Q: The target is a MarR family DNA-binding transcriptional regulator from Streptomyces.

Target sequence: MSQPRIISPDQVNGWFALLFTHATVTGRIDAVLMDQHKISFSTVEILCWLLEAEPQSVRGLSGKLVSVSPTRASRLVQGLIDAGHLQRGADQGDGRVSLISFTKSGRDFAETVRRTFEDSVKKYFVDPLNDDDIAALTRIWAKLENAEGPS

Starting minibinder sequence: PSFVDYAREVLEDIAELLEADLEGDDERKSRVSAEGIAKLRRAATGYFNDEFDPIPQDKAVKLVALAYFLLFDPDPEELKEAEKILKEVE

All structures and binding outcomes discussed here are computed predictions, not measurements.

The first step is D21E+V64M. The binder's Asp21 forms salt bridges with target Arg72 and Arg75, and its Val64 rests against target Phe16 and Phe20. What happens?

A: The pair is predicted to weaken binding. The variant has no reliable placement on the target, so contacts cannot say which longer side chain is responsible. The starting design remains the parent sequence.

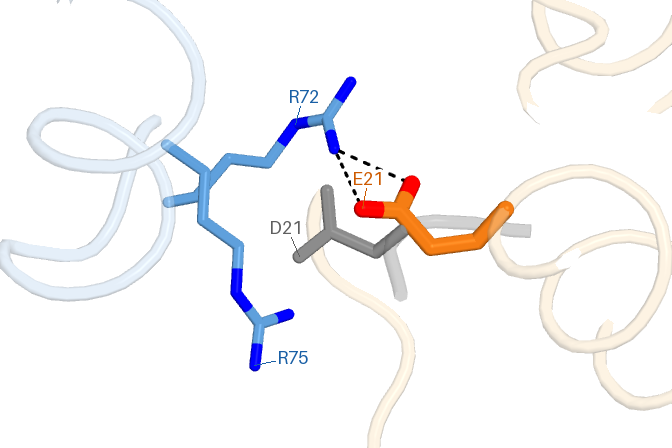
D21E beside target Arg72 and Arg75, with the old side chain gray, the new one orange and target residues blue. Each close-up shows one of several predicted models, with close polar atoms joined by dashes; the text follows the consensus of the predictions, so the two can differ.

Q: What about V64W+Y68W, both in helix 3? Val64 touches target Phe16 and Phe20, while Tyr68 hydrogen-bonds to target His22 and the Leu19 backbone.

A: Weaker binding is predicted, with no dependable bound structure. Two tryptophans may crowd this surface, and the tyrosine hydroxyl is gone, but these effects cannot be separated.

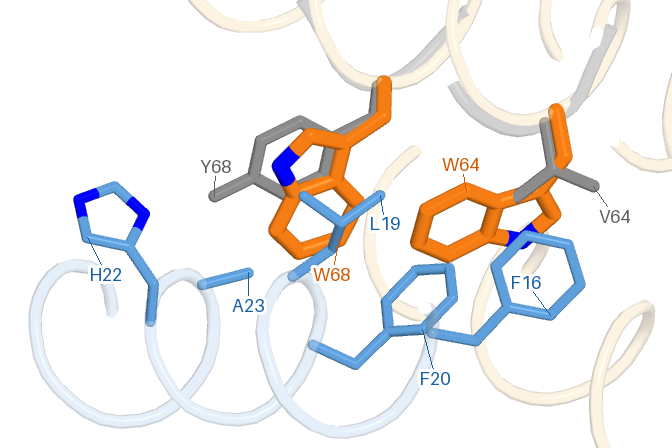
V64W+Y68W overlaid on the earlier pose, with target Phe16, Leu19, Phe20, His22 and Ala23.

Q: And D21S alone, replacing the helix 1 aspartate that pairs with target Arg72 and Arg75?

A: It is predicted to weaken binding and leaves the binder's position uncertain. Serine probably lacks the charge and reach to hold both arginines.

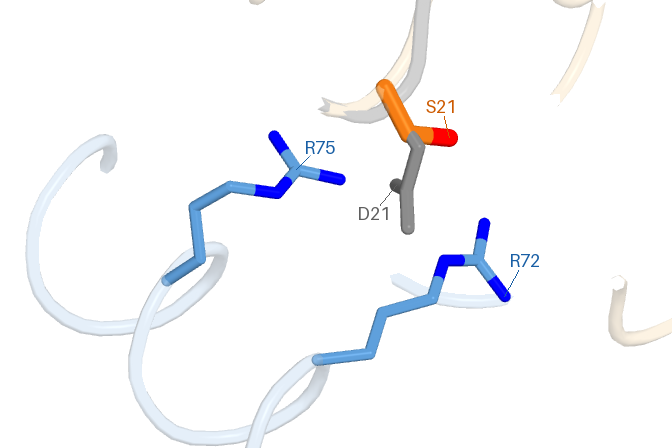
D21S overlaid on the earlier pose, with target Arg72 and Arg75.

Q: Binder Ile37, in helix 2, lies against target Ala23. How does I37P fare?

A: The prediction is weaker binding, without a well-defined complex. Proline has no backbone amide hydrogen, so it may distort a helix that supplies much of the interface.

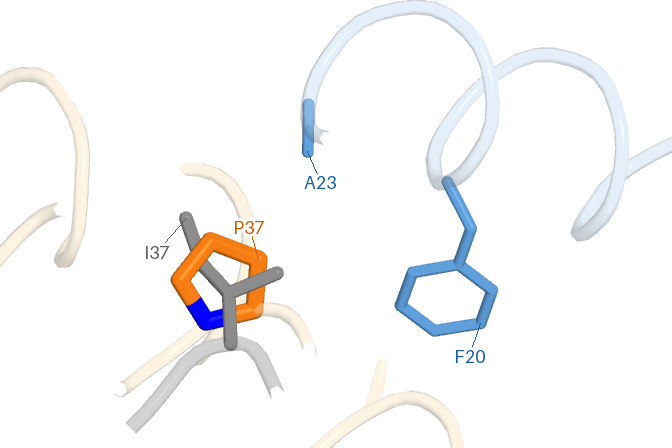
I37P with target Phe20 and Ala23.

Q: Further along that helix, Phe48 only grazes target Pro9, Val12 and Asn13. What does F48L do?

A: This substitution is predicted to strengthen binding greatly, and it enters the parent sequence. Leu48 nestles against target Val12, Asn13 and Phe16, suggesting that a branched side chain fits this helical surface better than a flat ring. Elsewhere, binder Asp73 gains a hydrogen bond to the target's Ser69 backbone, while binder Gln57 leaves target Arg5.

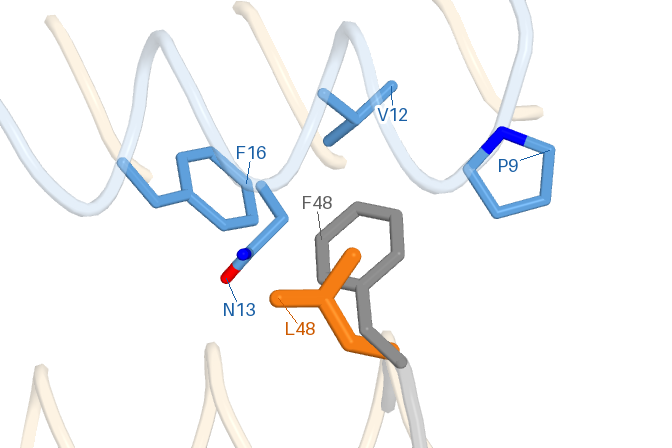
F48L with target Pro9, Val12, Asn13 and Phe16.

Q: Next is Y68L, at the tyrosine that hydrogen-bonds to target His22 and the Leu19 backbone. What follows?

A: Binding is predicted to weaken. Leu68 touches target Leu19, Phe20 and Ala23, but this nonpolar contact apparently does not repay the lost hydrogen bonds.

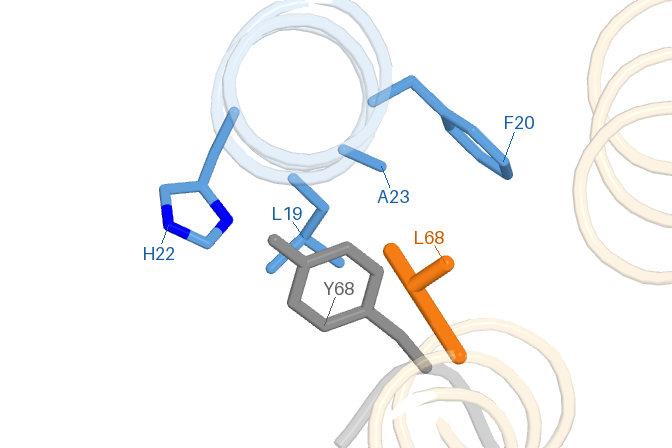
Y68L with target Leu19, Phe20, His22 and Ala23.

Q: In binder helix 3, Gln57 hydrogen-bonds to the target's Ile7 backbone and touches its Val12. What about Q57I?

A: It is predicted to weaken binding sharply, and no reliable arrangement emerges. Isoleucine's side chain cannot hydrogen-bond, so the glutamine amide may be an important anchor on this target loop.

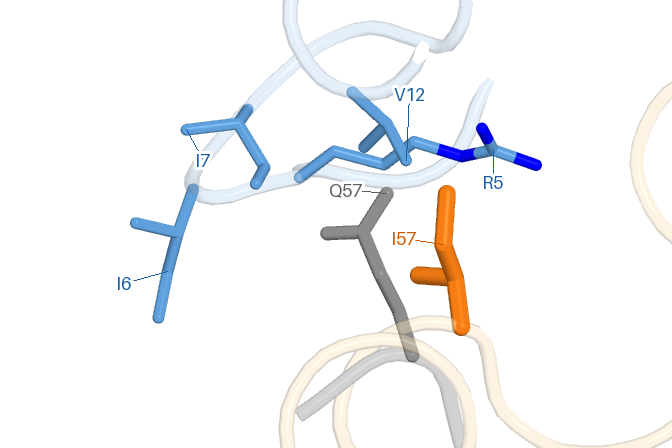
Q57I with target Arg5, Ile6, Ile7 and Val12.

Q: The neighbouring binder residue, Asp58, makes no consistent contact with the target. Does D58E matter?

A: Predicted binding is essentially unchanged, and the parent sequence keeps Asp58. Glutamate finds no lasting partner either and carries the same charge, which probably explains the result.

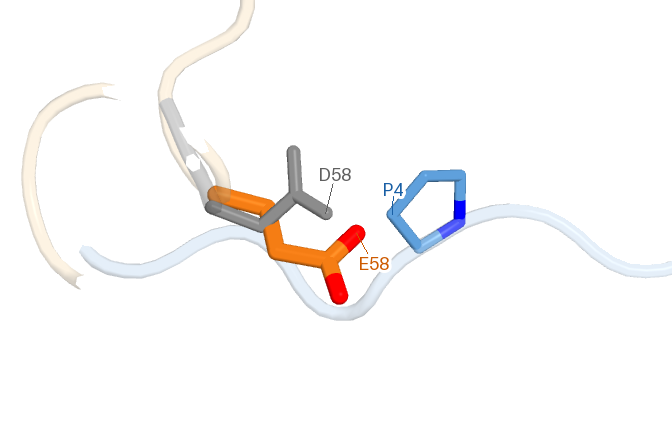
D58E with target Pro4.

Q: The next step is D26E+A65T. Binder Asp26 only brushes target Met34, Thr43 and Leu76, and binder Ala65 scarcely reaches target Trp15 and Leu19. What is the result?

A: Together they are predicted to strengthen binding, and both are carried forward. Glu26 hydrogen-bonds to target Ser40, forms a salt bridge with Arg72 and leans on Leu76. Binder Thr65 sits against target Trp15 and hydrogen-bonds to it. Extra reach and a new hydroxyl plausibly help, though neither substitution can be credited alone.

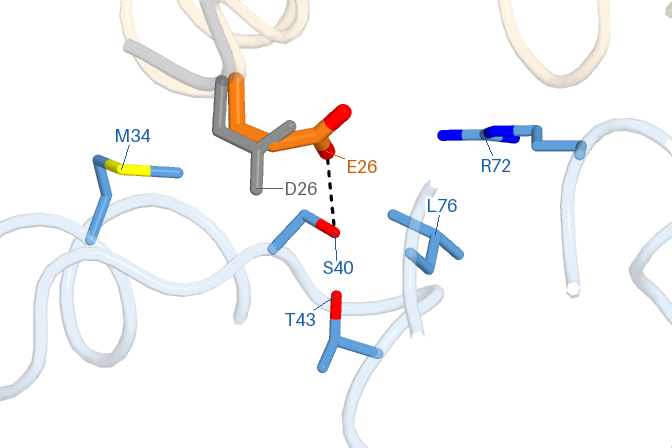
D26E with target Met34, Ser40, Thr43, Arg72 and Leu76.

Q: How about K29F+D73E? Lys29, in binder helix 2, puts a positive charge near target Arg72, while Asp73, in a binder loop, forms a salt bridge with that arginine.

A: Stronger binding is predicted, so both join the parent sequence. Phe29 lies against target Arg72. Binder Glu73 contacts target Val68, Ser69 and Arg72 and hydrogen-bonds to Ser69, without the old salt bridge. Binder Asp21 also packs against the arginine, while binder Phe72 loses a backbone hydrogen bond to it. Replacing charge repulsion with packing may contribute, but this step does not isolate it.

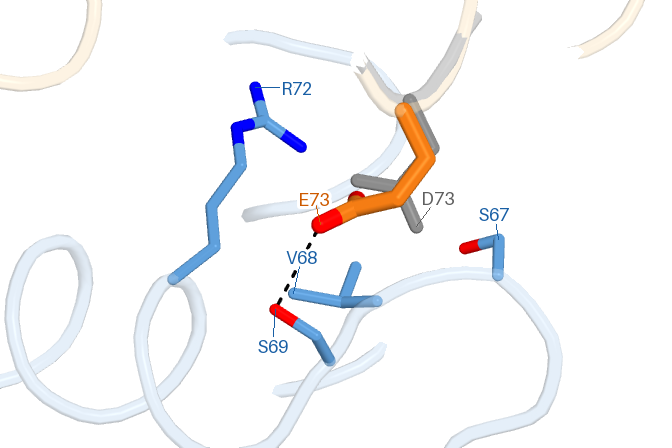
D73E with target Ser67, Val68, Ser69 and Arg72.

Q: Binder Leu40, in helix 2, meets target Phe20. What comes of L40F?

A: This is predicted to weaken binding. The ring still touches Phe20 but gains no new partner, and binder Tyr68 loses its hydrogen bond to the target's Leu19 backbone. The added bulk may shift the neighbouring fit.

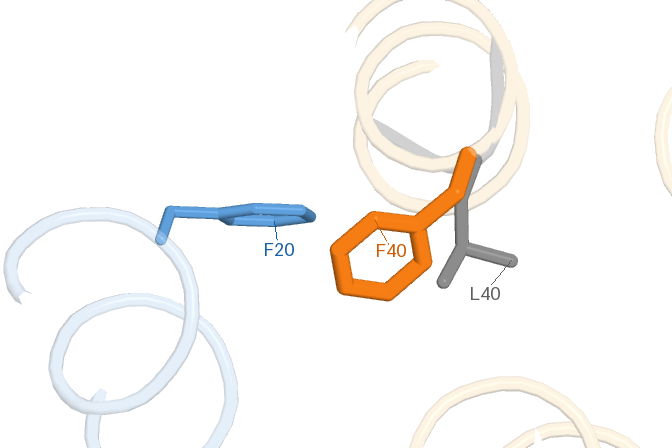
L40F with target Phe20.

Q: And T65I+Y68H? Binder Thr65 hydrogen-bonds to target Trp15, and binder Tyr68 to target His22 and the Leu19 backbone.

A: The combination is predicted to weaken binding. Ile65 touches target Trp15 and Leu19, and His68 touches that leucine too, but the hydrogen bonds disappear. Binder Gln57 also loses its packing against target Ile7. The missing polar contacts are a likely cause, with each substitution's share unknown.

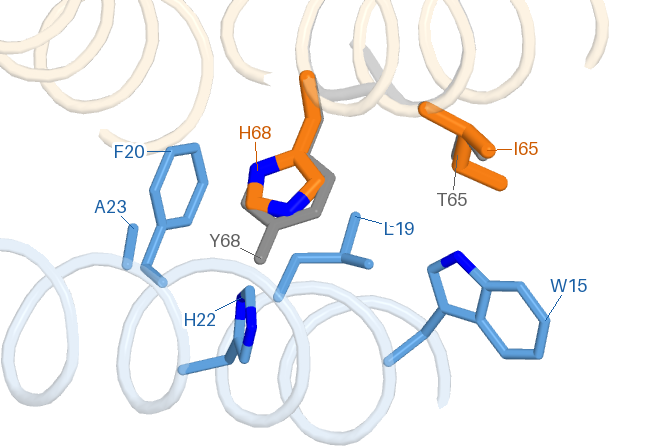
T65I+Y68H with target Trp15, Leu19, Phe20, His22 and Ala23.

Q: What does L22K+E73D do? Leu22, in binder helix 1, skims target Arg75, and binder Glu73 lies along target Val68, Ser69 and Arg72.

A: Predicted binding stays about level, and the parent sequence is retained. Lys22 hardly engages the target either. Binder Asp73 does not contact target Arg72, but keeps Val68 and Ser69 and adds a hydrogen bond to the Ser69 backbone, which may compensate.

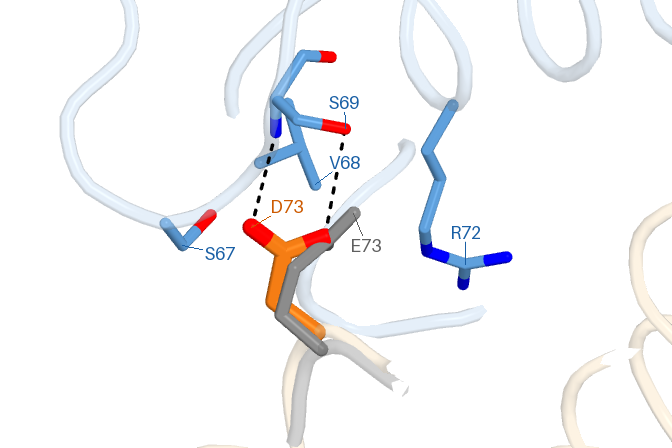
E73D with target Ser67, Val68, Ser69 and Arg72.

Q: In binder helix 2, Glu27 rests on target Met34 and Phe29 on target Arg72. How does E27N+F29E compare?

A: It is predicted to weaken binding. Neither new residue holds a steady contact. Binder Asp21 loses its packing and salt bridge with target Arg72, and binder Glu26 its hydrogen bond to target Ser40. Gains elsewhere, including a salt bridge from binder Arg31 to target Asp30, apparently fall short.

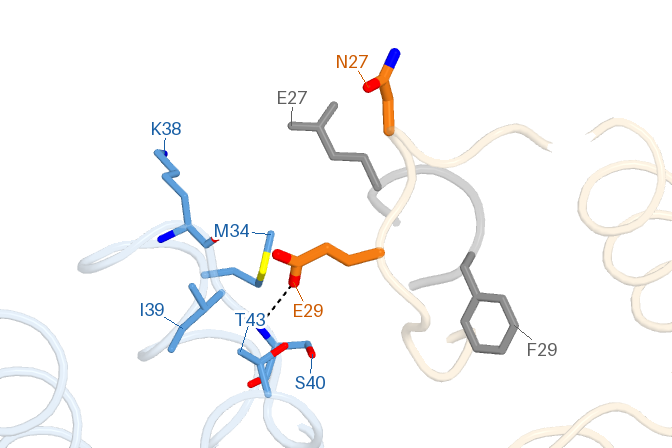
E27N+F29E with the old binder overlaid on the new pose, beside target Met34, Lys38, Ile39, Ser40 and Thr43.

Q: What about F29D+V64W? Binder Phe29 contacts target Arg72, and binder Val64 contacts target Phe16 and Phe20.

A: Binding is predicted to weaken greatly. Asp29 finds no stable partner, binder Asp21 lets go of target Arg72, and binder Glu26 leaves target Leu76. Binder Trp64 touches target Phe16, Leu19 and Phe20, but its bulk may shift the interface. Either substitution, or both, could be responsible.

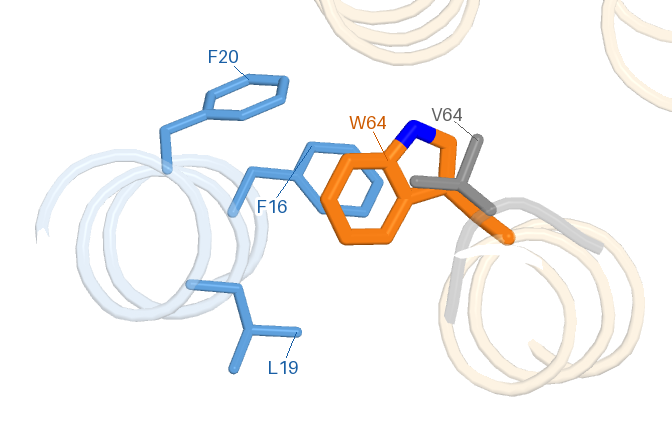
V64W with target Phe16, Leu19 and Phe20.

Q: Which design ranks highest overall?

A: The one carrying D26E+K29F+F48L+A65T+D73E. It has a confidently modelled interface and is predicted to bind far more strongly than the start.

Its sequence: PSFVDYAREVLEDIAELLEADLEGDEERFSRVSAEGIAKLRRAATGYLNDEFDPIPQDKAVKLVTLAYFLLFEPDPEELKEAEKILKEVE

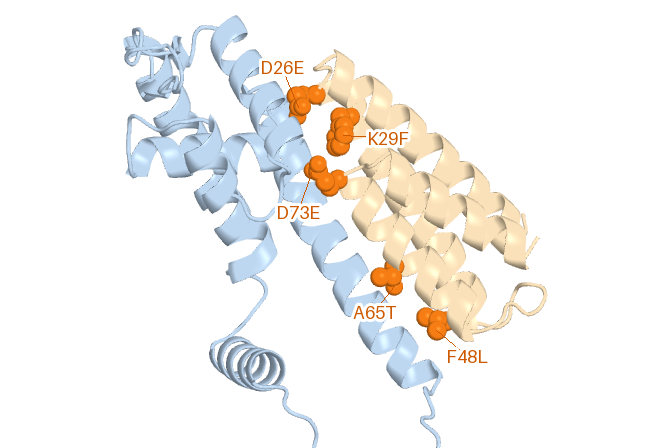
The whole final complex, with the target pale blue, the binder pale orange and side chains that differ from the start as orange spheres.

Q: What does this target want from a binder?

A: The predictions favor modestly sized nonpolar side chains along the target helix bearing Val12, Phe16, Phe20 and Ala23. Binder Ile37, Leu40, Ala44, Leu48, Val61 and Val64 cover it, with Leu48 giving the clearest individual gain. Around them, hydrogen bonds from binder Gln57, Tyr68 and possibly Thr65 appear valuable.

Near target Arg72 and Arg75, the favored binder combines Asp21, Glu26 and Phe29 with an acidic residue at 73, though much of that evidence comes from paired substitutions. Binder positions 22 and 58 appear tolerant of the changes tried.

The predictions argue against proline at 37, phenylalanine at 40, losing the charge at 21 and removing the hydrogen-bonding groups at 57 or 68. Larger residues at 64 and acidic ones at 29 also look unfavorable, although they appear only alongside other substitutions.